Side-chain recognition between a minibinder and a Golgi-associated protein

The target was Golgi-associated plant pathogenesis-related protein 1-like, from the fish group Percomorphaceae. Its binding site consisted of an exposed strand and the loops and helices around it.

Target sequence: MTPDRSTVLYTSLKTFRKQPQAFLTTDRMADASFMQEFLETHNAYRKKHNAPLMKYNSNMNETAQKWANHLLAEGVFEHSQTNDGENIYNMFSSATIKLTGKEAVDSWYGEIKDYNWSSPGFSGNTGHFTQVVWKASTELGVGVATDGNKVFVVGQYRPAGNMNMSGYFEENVHRGE

Starting minibinder, 63 residues: MIVRQKVKSKKGKEIEVSLKGKEEKDIEFDGLKIKAKYDEKRKAYIFIRSPYAKSPFDDEENQ

In silico complex, binder last:
Amino acid sequence: MTPDRSTVLYTSLKTFRKQPQAFLTTDRMADASFMQEFLETHNAYRKKHNAPLMKYNSNMNETAQKWANHLLAEGVFEHSQTNDGENIYNMFSSATIKLTGKEAVDSWYGEIKDYNWSSPGFSGNTGHFTQVVWKASTELGVGVATDGNKVFVVGQYRPAGNMNMSGYFEENVHRGE
Amino acid sequence: MIVRQKVKSKKGKEIEVSLKGKEEKDIEFDGLKIKAKYDEKRKAYIFIRSPYAKSPFDDEENQ
């Protein structure tokens, strides 16, 4: 049975190499449109939740990029050992990925549907959302690493959100509109 | 058409996620959140994965 084009990609036949974008990715930074979308989407959501706008920190971009490269190289799904806050997004696709900066943030923010406003606090199931809108976080870093069919996005936040001490979630995660 | 993707956790456990046609699956597996679906925009199957979120301080009693 001859697999169709999609099945060939999933069976990892790889008789075509994907375009050698990996060889051209010595530039380990997210491109400008991704970075603009990523920041703007964060700040749009933050506005809805009465959190101040964030801005990029170039050292944090460098650190986030190094972690994104590590995740791609090792094929692992784990947080870095930074003291900064951190959100991680991965997509695998049978087709070459063109991920927007909005898409990763929308995925993290979407955890809002599960957040318990009657009992504010940390949960691994909602902590991506709470970090996106964490009021005290004022600086953002982003890294993106891809081989064409897999992409990792690492967002880092300073000061770190999701501080699970008494009163912190109430103060930093506003319900907004 | 059936599409299969193996997913490995950081503990080395493995699961295979399969999709038929336009079905969509949301799976939690060994600390990973996985969404698998056919993406109409890309005309391709996609697998979105993330670890659970973390708190920078893991002492929930007093920090």
């Amino acid at each position: 049975m001859t697999p169709d084009r999609s099945t060939v990609l999933y069976t990892s036949l790889k008789t075509f190499r994907k375009q050698p974008q990996a060889f051209l990715t010595t530039d380990r930074m997210a491109d400008a449109s991704f970075m603009q979308e990523f920041l703007e989407t964060h700040n749009a959501y933050r506005k809805k939740h009465n959190a101040p706008l964030m801005k990029y920190n170039s050292n944090m971009n460098e650190t986030a990029q190094k972690w994104a490269n590590h995740l791609l190289a090792e094929g692992v799904f784990e947080h870095s050992q930074t003291n900064d806050g951190e959100n991680i997004y991965n997509m695998f696709s049978s087709a070459t990925i063109k991920l927007t900066g909005k898409e990763a943030v929308d995925s993290w923010y979407g955890e809002i549907k599960d957040y318990n406003w009657s009992s504010p606090g940390f949960s691994g199931n909602t902590g991506h959302f709470t970090q996106v809108v964490w009021k005290a976080s004022t600086e953002l870093g982003v890294g993106v690493a891809t081989d064409g069919n897999k992409v990792f996005v690492v967002g880092q936040y300073r000061p770190a959100g999701n501080m699970n001490m008494s009163g912190y979630f109430e103060e930093n995660v506003h319900r907004g509109e | 058409m059936i599409v299969r993707q193996k997913v490995k956790s950081k503990k080395g456990k493995e699961i295979e996620v399969s999709l038929k046609g336009k079905e969509e699956k949301d799976i939690e597996f060994d600390g990973l959140k996985i969404k698998a679906k056919y993406d109409e925009k890309r005309k391709a199957y996609i697998f979105i994965r993330s670890p659970y979120a973390k708190s920078p301080f893991d002492d929930e009693e007093n920090q």

At the outset, the binder's fifth strand paired with the target backbone at N90, F92 and S94, and the following binder loop reached toward target F122 and M163. All structures and binding outcomes were computational estimates, and none was measured. Each variant was compared with the parent sequence, meaning the best design up to that point.

1. The first substitution was Y to V at position 45, in the fifth strand, where the tyrosine's backbone had hydrogen-bonded to target S94. Placed in the parent sequence, it left predicted binding about where it was and was not kept. The valine backbone bonded to target S93 instead, suggesting that one backbone contact could stand in for another.

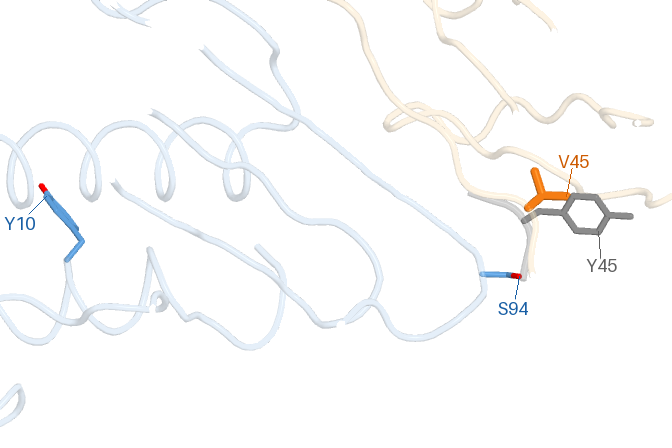
Y to V at position 45, with the old side chain in gray, the new one in orange, and target Y10 and S94 in blue. Throughout, dashed lines are the polar contacts of just the one model drawn; only those that persist from model to model count as bonds in the text.

2. S to W at position 55 replaced a loop serine that rested against target F122. The prediction flagged little change in affinity, and serine stayed. Tryptophan touched both F122 and N164 of the target, but the added bulk apparently brought no net benefit.

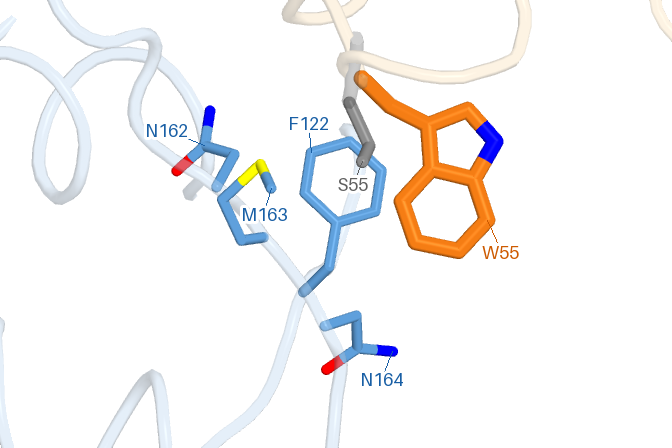
S to W at position 55, with target F122, N162, M163 and N164.

3. S to I at position 55 altered the same serine beside target F122. Swapped in, it greatly boosted predicted binding, and this variant became the parent sequence. Isoleucine kept the F122 contact, while binder A53 traded its backbone bond to target G124 for one to H128, and binder K54 gained one to target E86. Since tryptophan had not helped, the branched side chain may have worked by settling the loop into a better shape.

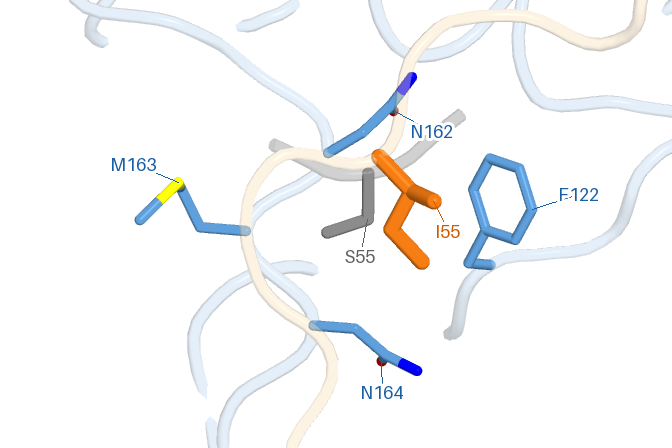
S to I at position 55, with target F122, N162, M163 and N164.

4. R to N at position 42 replaced a loop arginine that lay against target M91, bonded to the K98 backbone and formed a salt bridge with E103. In the parent sequence, it shifted predicted binding sharply for the worse. Asparagine touched only target I97, probably lacking the reach and charge for arginine's interactions.

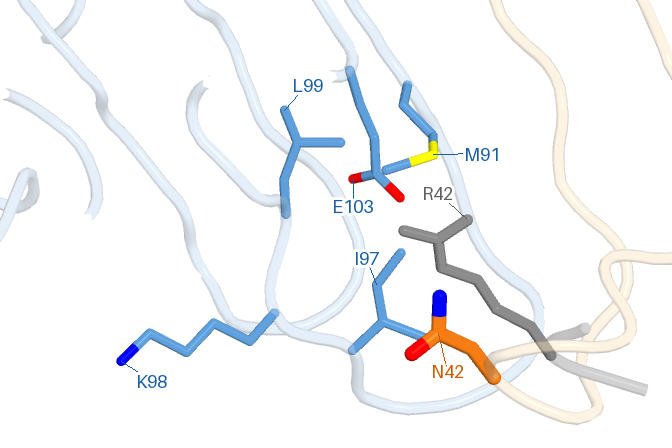
R to N at position 42, with target M91, I97, K98 and E103.

5. I to M at position 46 changed a fifth-strand residue in contact with target M91. The calculation flagged a possible loss of affinity. Methionine reached target M91 and I97, but binder R42 lost its own M91 contact, so the longer chain may have disturbed its neighbours in this parent.

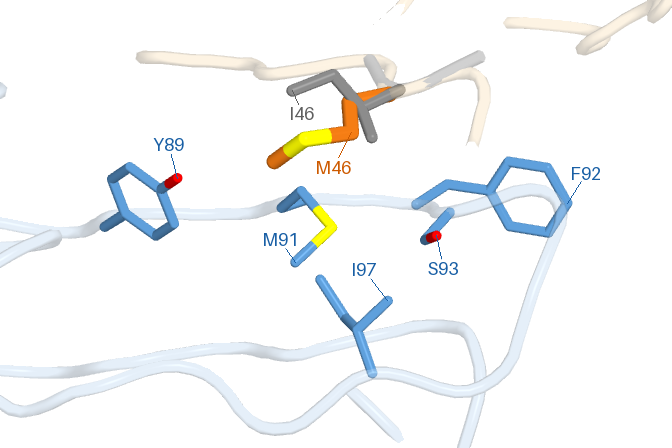
I to M at position 46, with target Y89, M91 and I97.

6. R to V at position 42 again removed the arginine that engaged target M91, K98 and E103. The swap severely impaired modelled binding. Valine merely grazed target S93, A95 and T96, and a short nonpolar group seemed unable to compensate for the lost salt bridge and hydrogen bond.

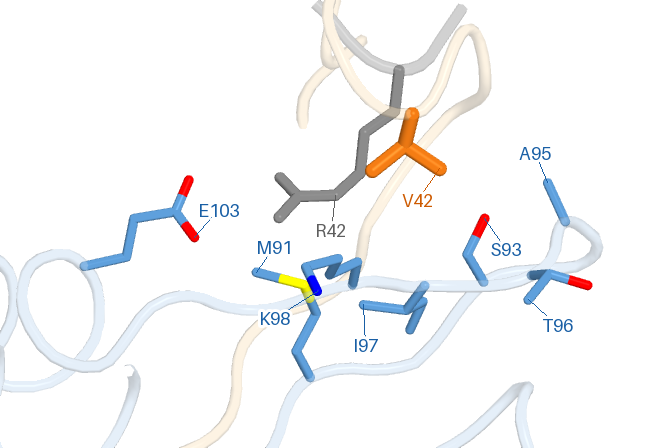
R to V at position 42, with target M91, S93, A95, T96, K98 and E103.

7. Q to M at position 5 replaced a first-strand glutamine lying against target F92. Introduced into the parent sequence, it shifted predicted binding unfavorably. Methionine still met F92, so the local contact did not explain the result, although elsewhere binder A53 and K54 lost hydrogen bonds to target H128 and S80.

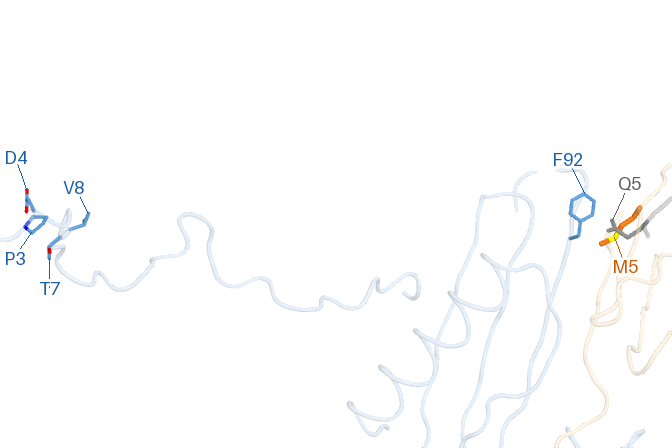
Q to M at position 5, with target F92 and nearby P3, D4, T7 and V8.

8. I to L at position 48 altered a fifth-strand residue that leaned on target Y89 and M91. It was flagged for a predicted drop in affinity. Leucine kept both partners, but binder S50 lost its bond to the target I88 backbone. Isoleucine branches close to the backbone, a shape that favors strands, and may have held this segment in better alignment.

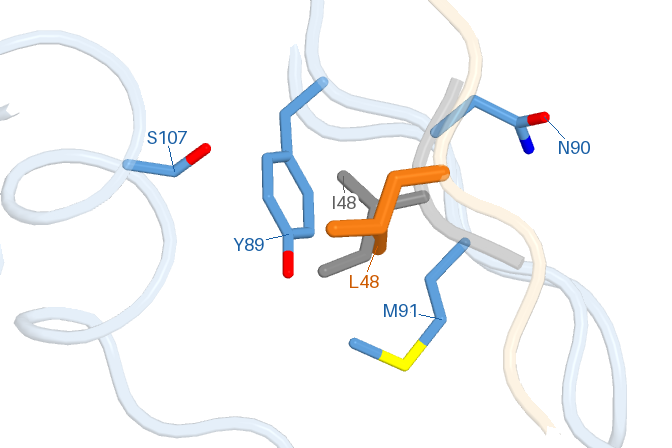
I to L at position 48, with target Y89, N90 and M91.

9. P to N at position 51 replaced the proline ending the fifth strand, which touched target F77 and I88 and bonded through its backbone to target H128. The exchange impaired computed binding. Asparagine retained F77 and hydrogen-bonded to target H79 but gave up I88 and H128, suggesting that the compact, rigid ring fitted better.

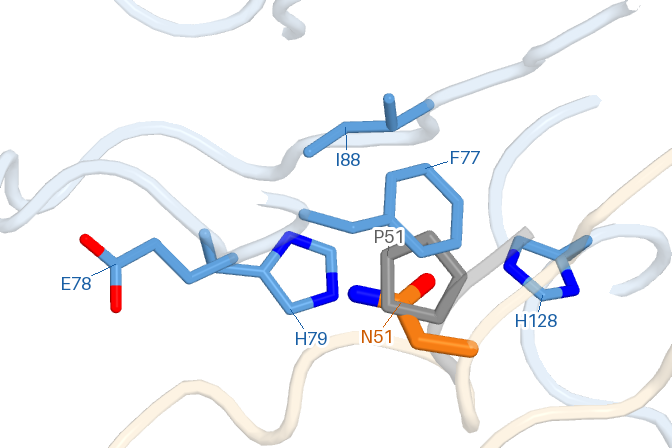
P to N at position 51, with target F77, H79, I88 and H128.

10. R to I at position 49 replaced a fifth-strand arginine that contacted target F77 and hydrogen-bonded to N90 through both side chain and backbone. In the parent sequence, it shifted predicted binding favorably and was carried forward. Isoleucine preserved the backbone pairing and touched both F77 and F92 of the target. An uncharged, strand-favoring residue probably suited this aromatic patch better than a long cation.

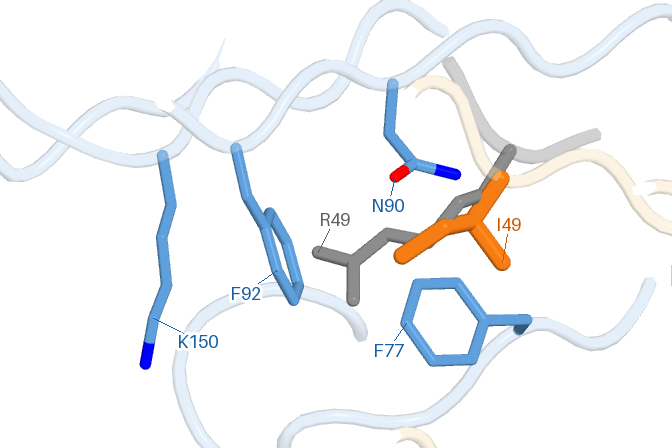
R to I at position 49, with target F77, N90, F92 and K150.

11. I to T at position 49 changed the new isoleucine beside target F77, N90 and F92. The prediction suggested little effect on affinity, and isoleucine stayed. The binder took a different pose, with threonine touching target F77 and its backbone bonding to target H128. Threonine's similar branching and lack of charge may have sufficed, though the altered pose made that uncertain.

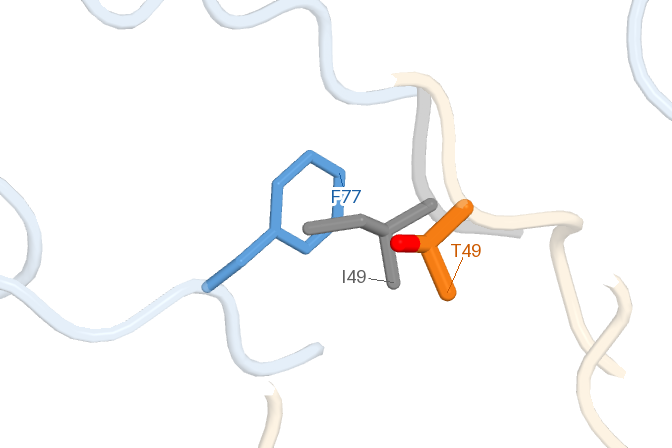
I to T at position 49, with target F77 and the old binder laid onto the new pose.

12. F to A at position 47 removed a fifth-strand ring that rested on target F92, alongside a backbone bond to the same residue. Swapped into the parent sequence, it weakened predicted binding. Alanine kept the bond but lost the side-chain contact, which implied that aromatic packing added to the strand pairing.

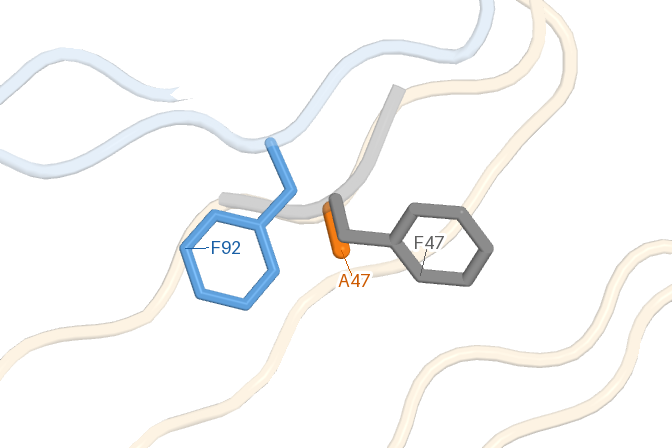
F to A at position 47, with target F92.

13. K to H at position 33 replaced a fourth-strand lysine that formed a salt bridge with target E111. It left computed binding roughly where it was and was not retained. In a different pose, histidine touched target G124 and hydrogen-bonded to N125, perhaps offsetting the lost charge pair.

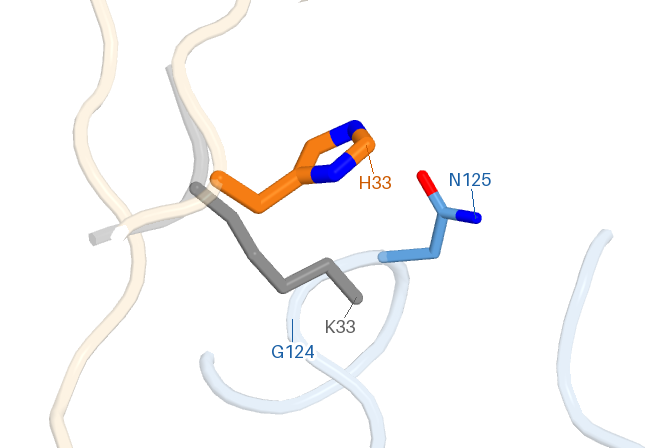
K to H at position 33, with target G124 and N125 and the old binder laid onto the new pose.

14. P to I at position 56 changed a loop proline nestled against target A160, N162 and M163. Affinity was flagged as essentially unchanged in the model, so proline stayed. The pose shifted and isoleucine met target M163 and M165, apparently exchanging one nonpolar fit for a comparable one.

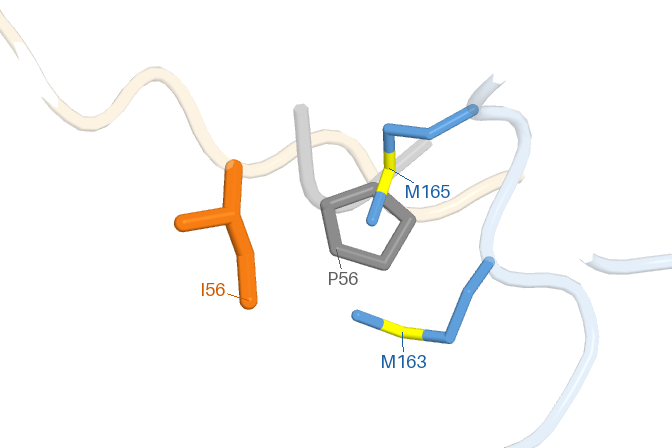
P to I at position 56, with target M163 and M165 and the old binder laid onto the new pose.

15. Y to F at position 45 removed the hydroxyl from a tyrosine whose backbone now bonded to target S93 and S94. The swap greatly impaired predicted binding. The binder shifted so that its F45 paired with target F92, while binder F47 and I49 lost their backbone pairings, suggesting a slip in strand register. The contacts did not show why, since valine also lacked the hydroxyl and had been tolerated in the starting design.

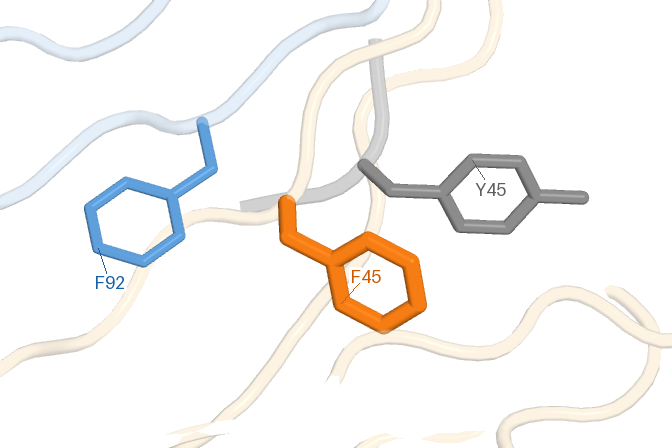
Y to F at position 45, with target F92 and the old binder laid onto the new pose.

16. R to E at position 42 reversed the charge of the residue contacting target M91, K98 and E103. Placed in the parent sequence, it moved predicted binding unfavorably. Glutamate found no lasting partner. Repulsion from target E103 was plausible, but loss of arginine's contacts was the explanation shared with asparagine and valine.

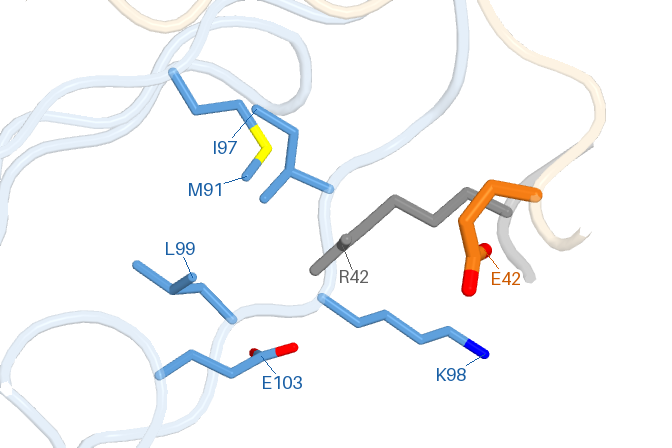
R to E at position 42, with target M91, K98 and E103.

17. P to Y at position 51 replaced the proline against target F77 and I88. The calculation flagged a large possible loss of affinity. Tyrosine touched target F77, E78 and H79 and made new hydrogen bonds, yet, like asparagine, lost I88. Proline's fit and backbone restraint probably mattered more than added contacts.

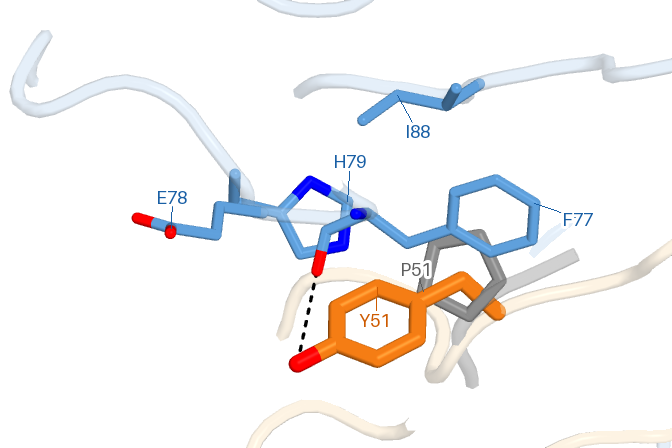
P to Y at position 51, with target F77, E78, H79 and I88.

18. K to R at position 33 exchanged the lysine paired with target E111 for another cation. Swapped in, it did not appreciably alter predicted binding, and lysine stayed. Arginine only brushed target N125. Together with the histidine variant, this suggested that the salt bridge was dispensable.

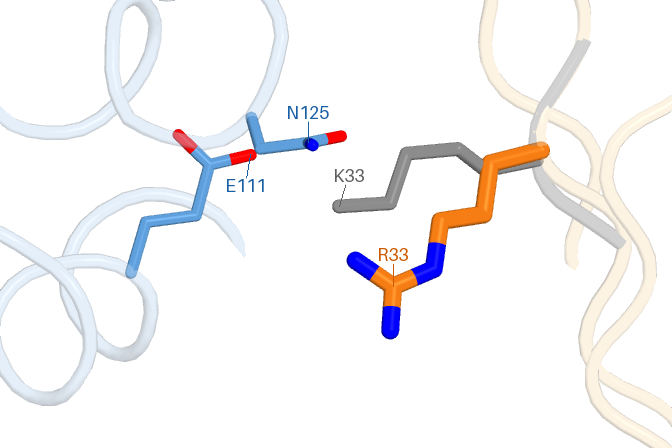
K to R at position 33, with target E111 and N125.

19. I to M at position 46 again replaced the isoleucine on target M91, now in a parent sequence carrying I49. It left predicted binding about where it was and was not adopted. Methionine contacted target Y89 in a different pose, so its effect appeared to depend on the surrounding sequence and the binder's placement.

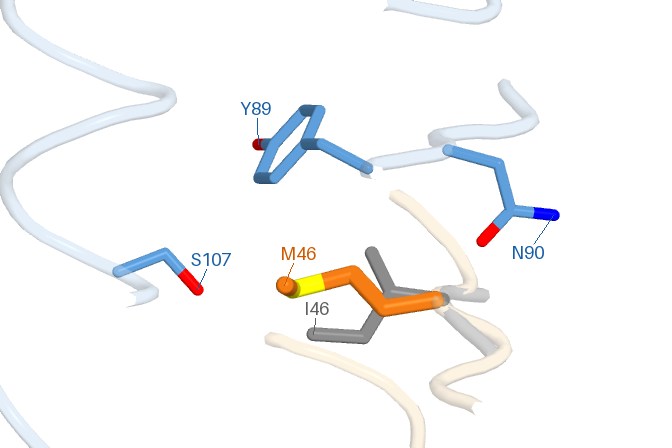
I to M at position 46, with target Y89, N90 and S107 and the old binder laid onto the new pose.

The best design combined S to I at position 55 with R to I at position 49. Its interface was modelled with confidence, and its predicted binding was far better than that of the starting design.

Final sequence: MIVRQKVKSKKGKEIEVSLKGKEEKDIEFDGLKIKAKYDEKRKAYIFIISPYAKIPFDDEENQ

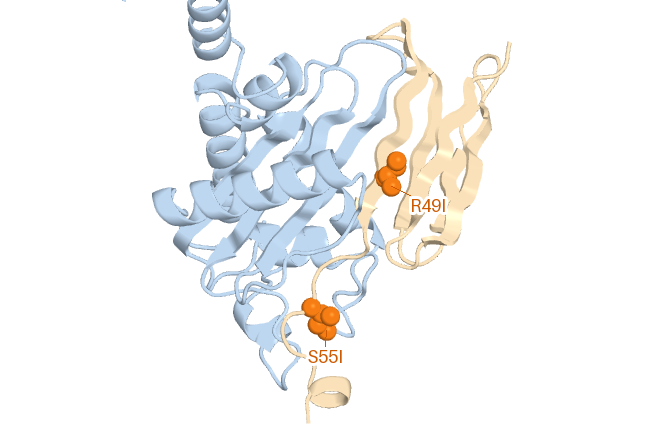
The final complex, with the target in pale blue, the binder in pale orange and the substituted binder side chains I49 and I55 as orange spheres.

The predictions favored a binder strand paired with target N90, F92 and S94 and lined with nonpolar side chains: isoleucines at positions 46 and 48 over target M91 and Y89, an aromatic ring at 47 against target F92, and an uncharged, branched residue at 49 beside target F77. Around that strand they favored arginine at 42 to reach target K98 and E103, proline at 51 against target I88, and isoleucine at 55 beside target F122. Binder positions 33 and 56 tolerated the alternatives tried.

The predictions weighed against replacing binder R42 or P51, removing the ring at 47, or introducing leucine at 48, methionine at 5 or phenylalanine at 45, while methionine at 46 was neutral at best. Added bulk alone brought no expected gain, and even conservative substitutions could be costly when the paired strand was disturbed.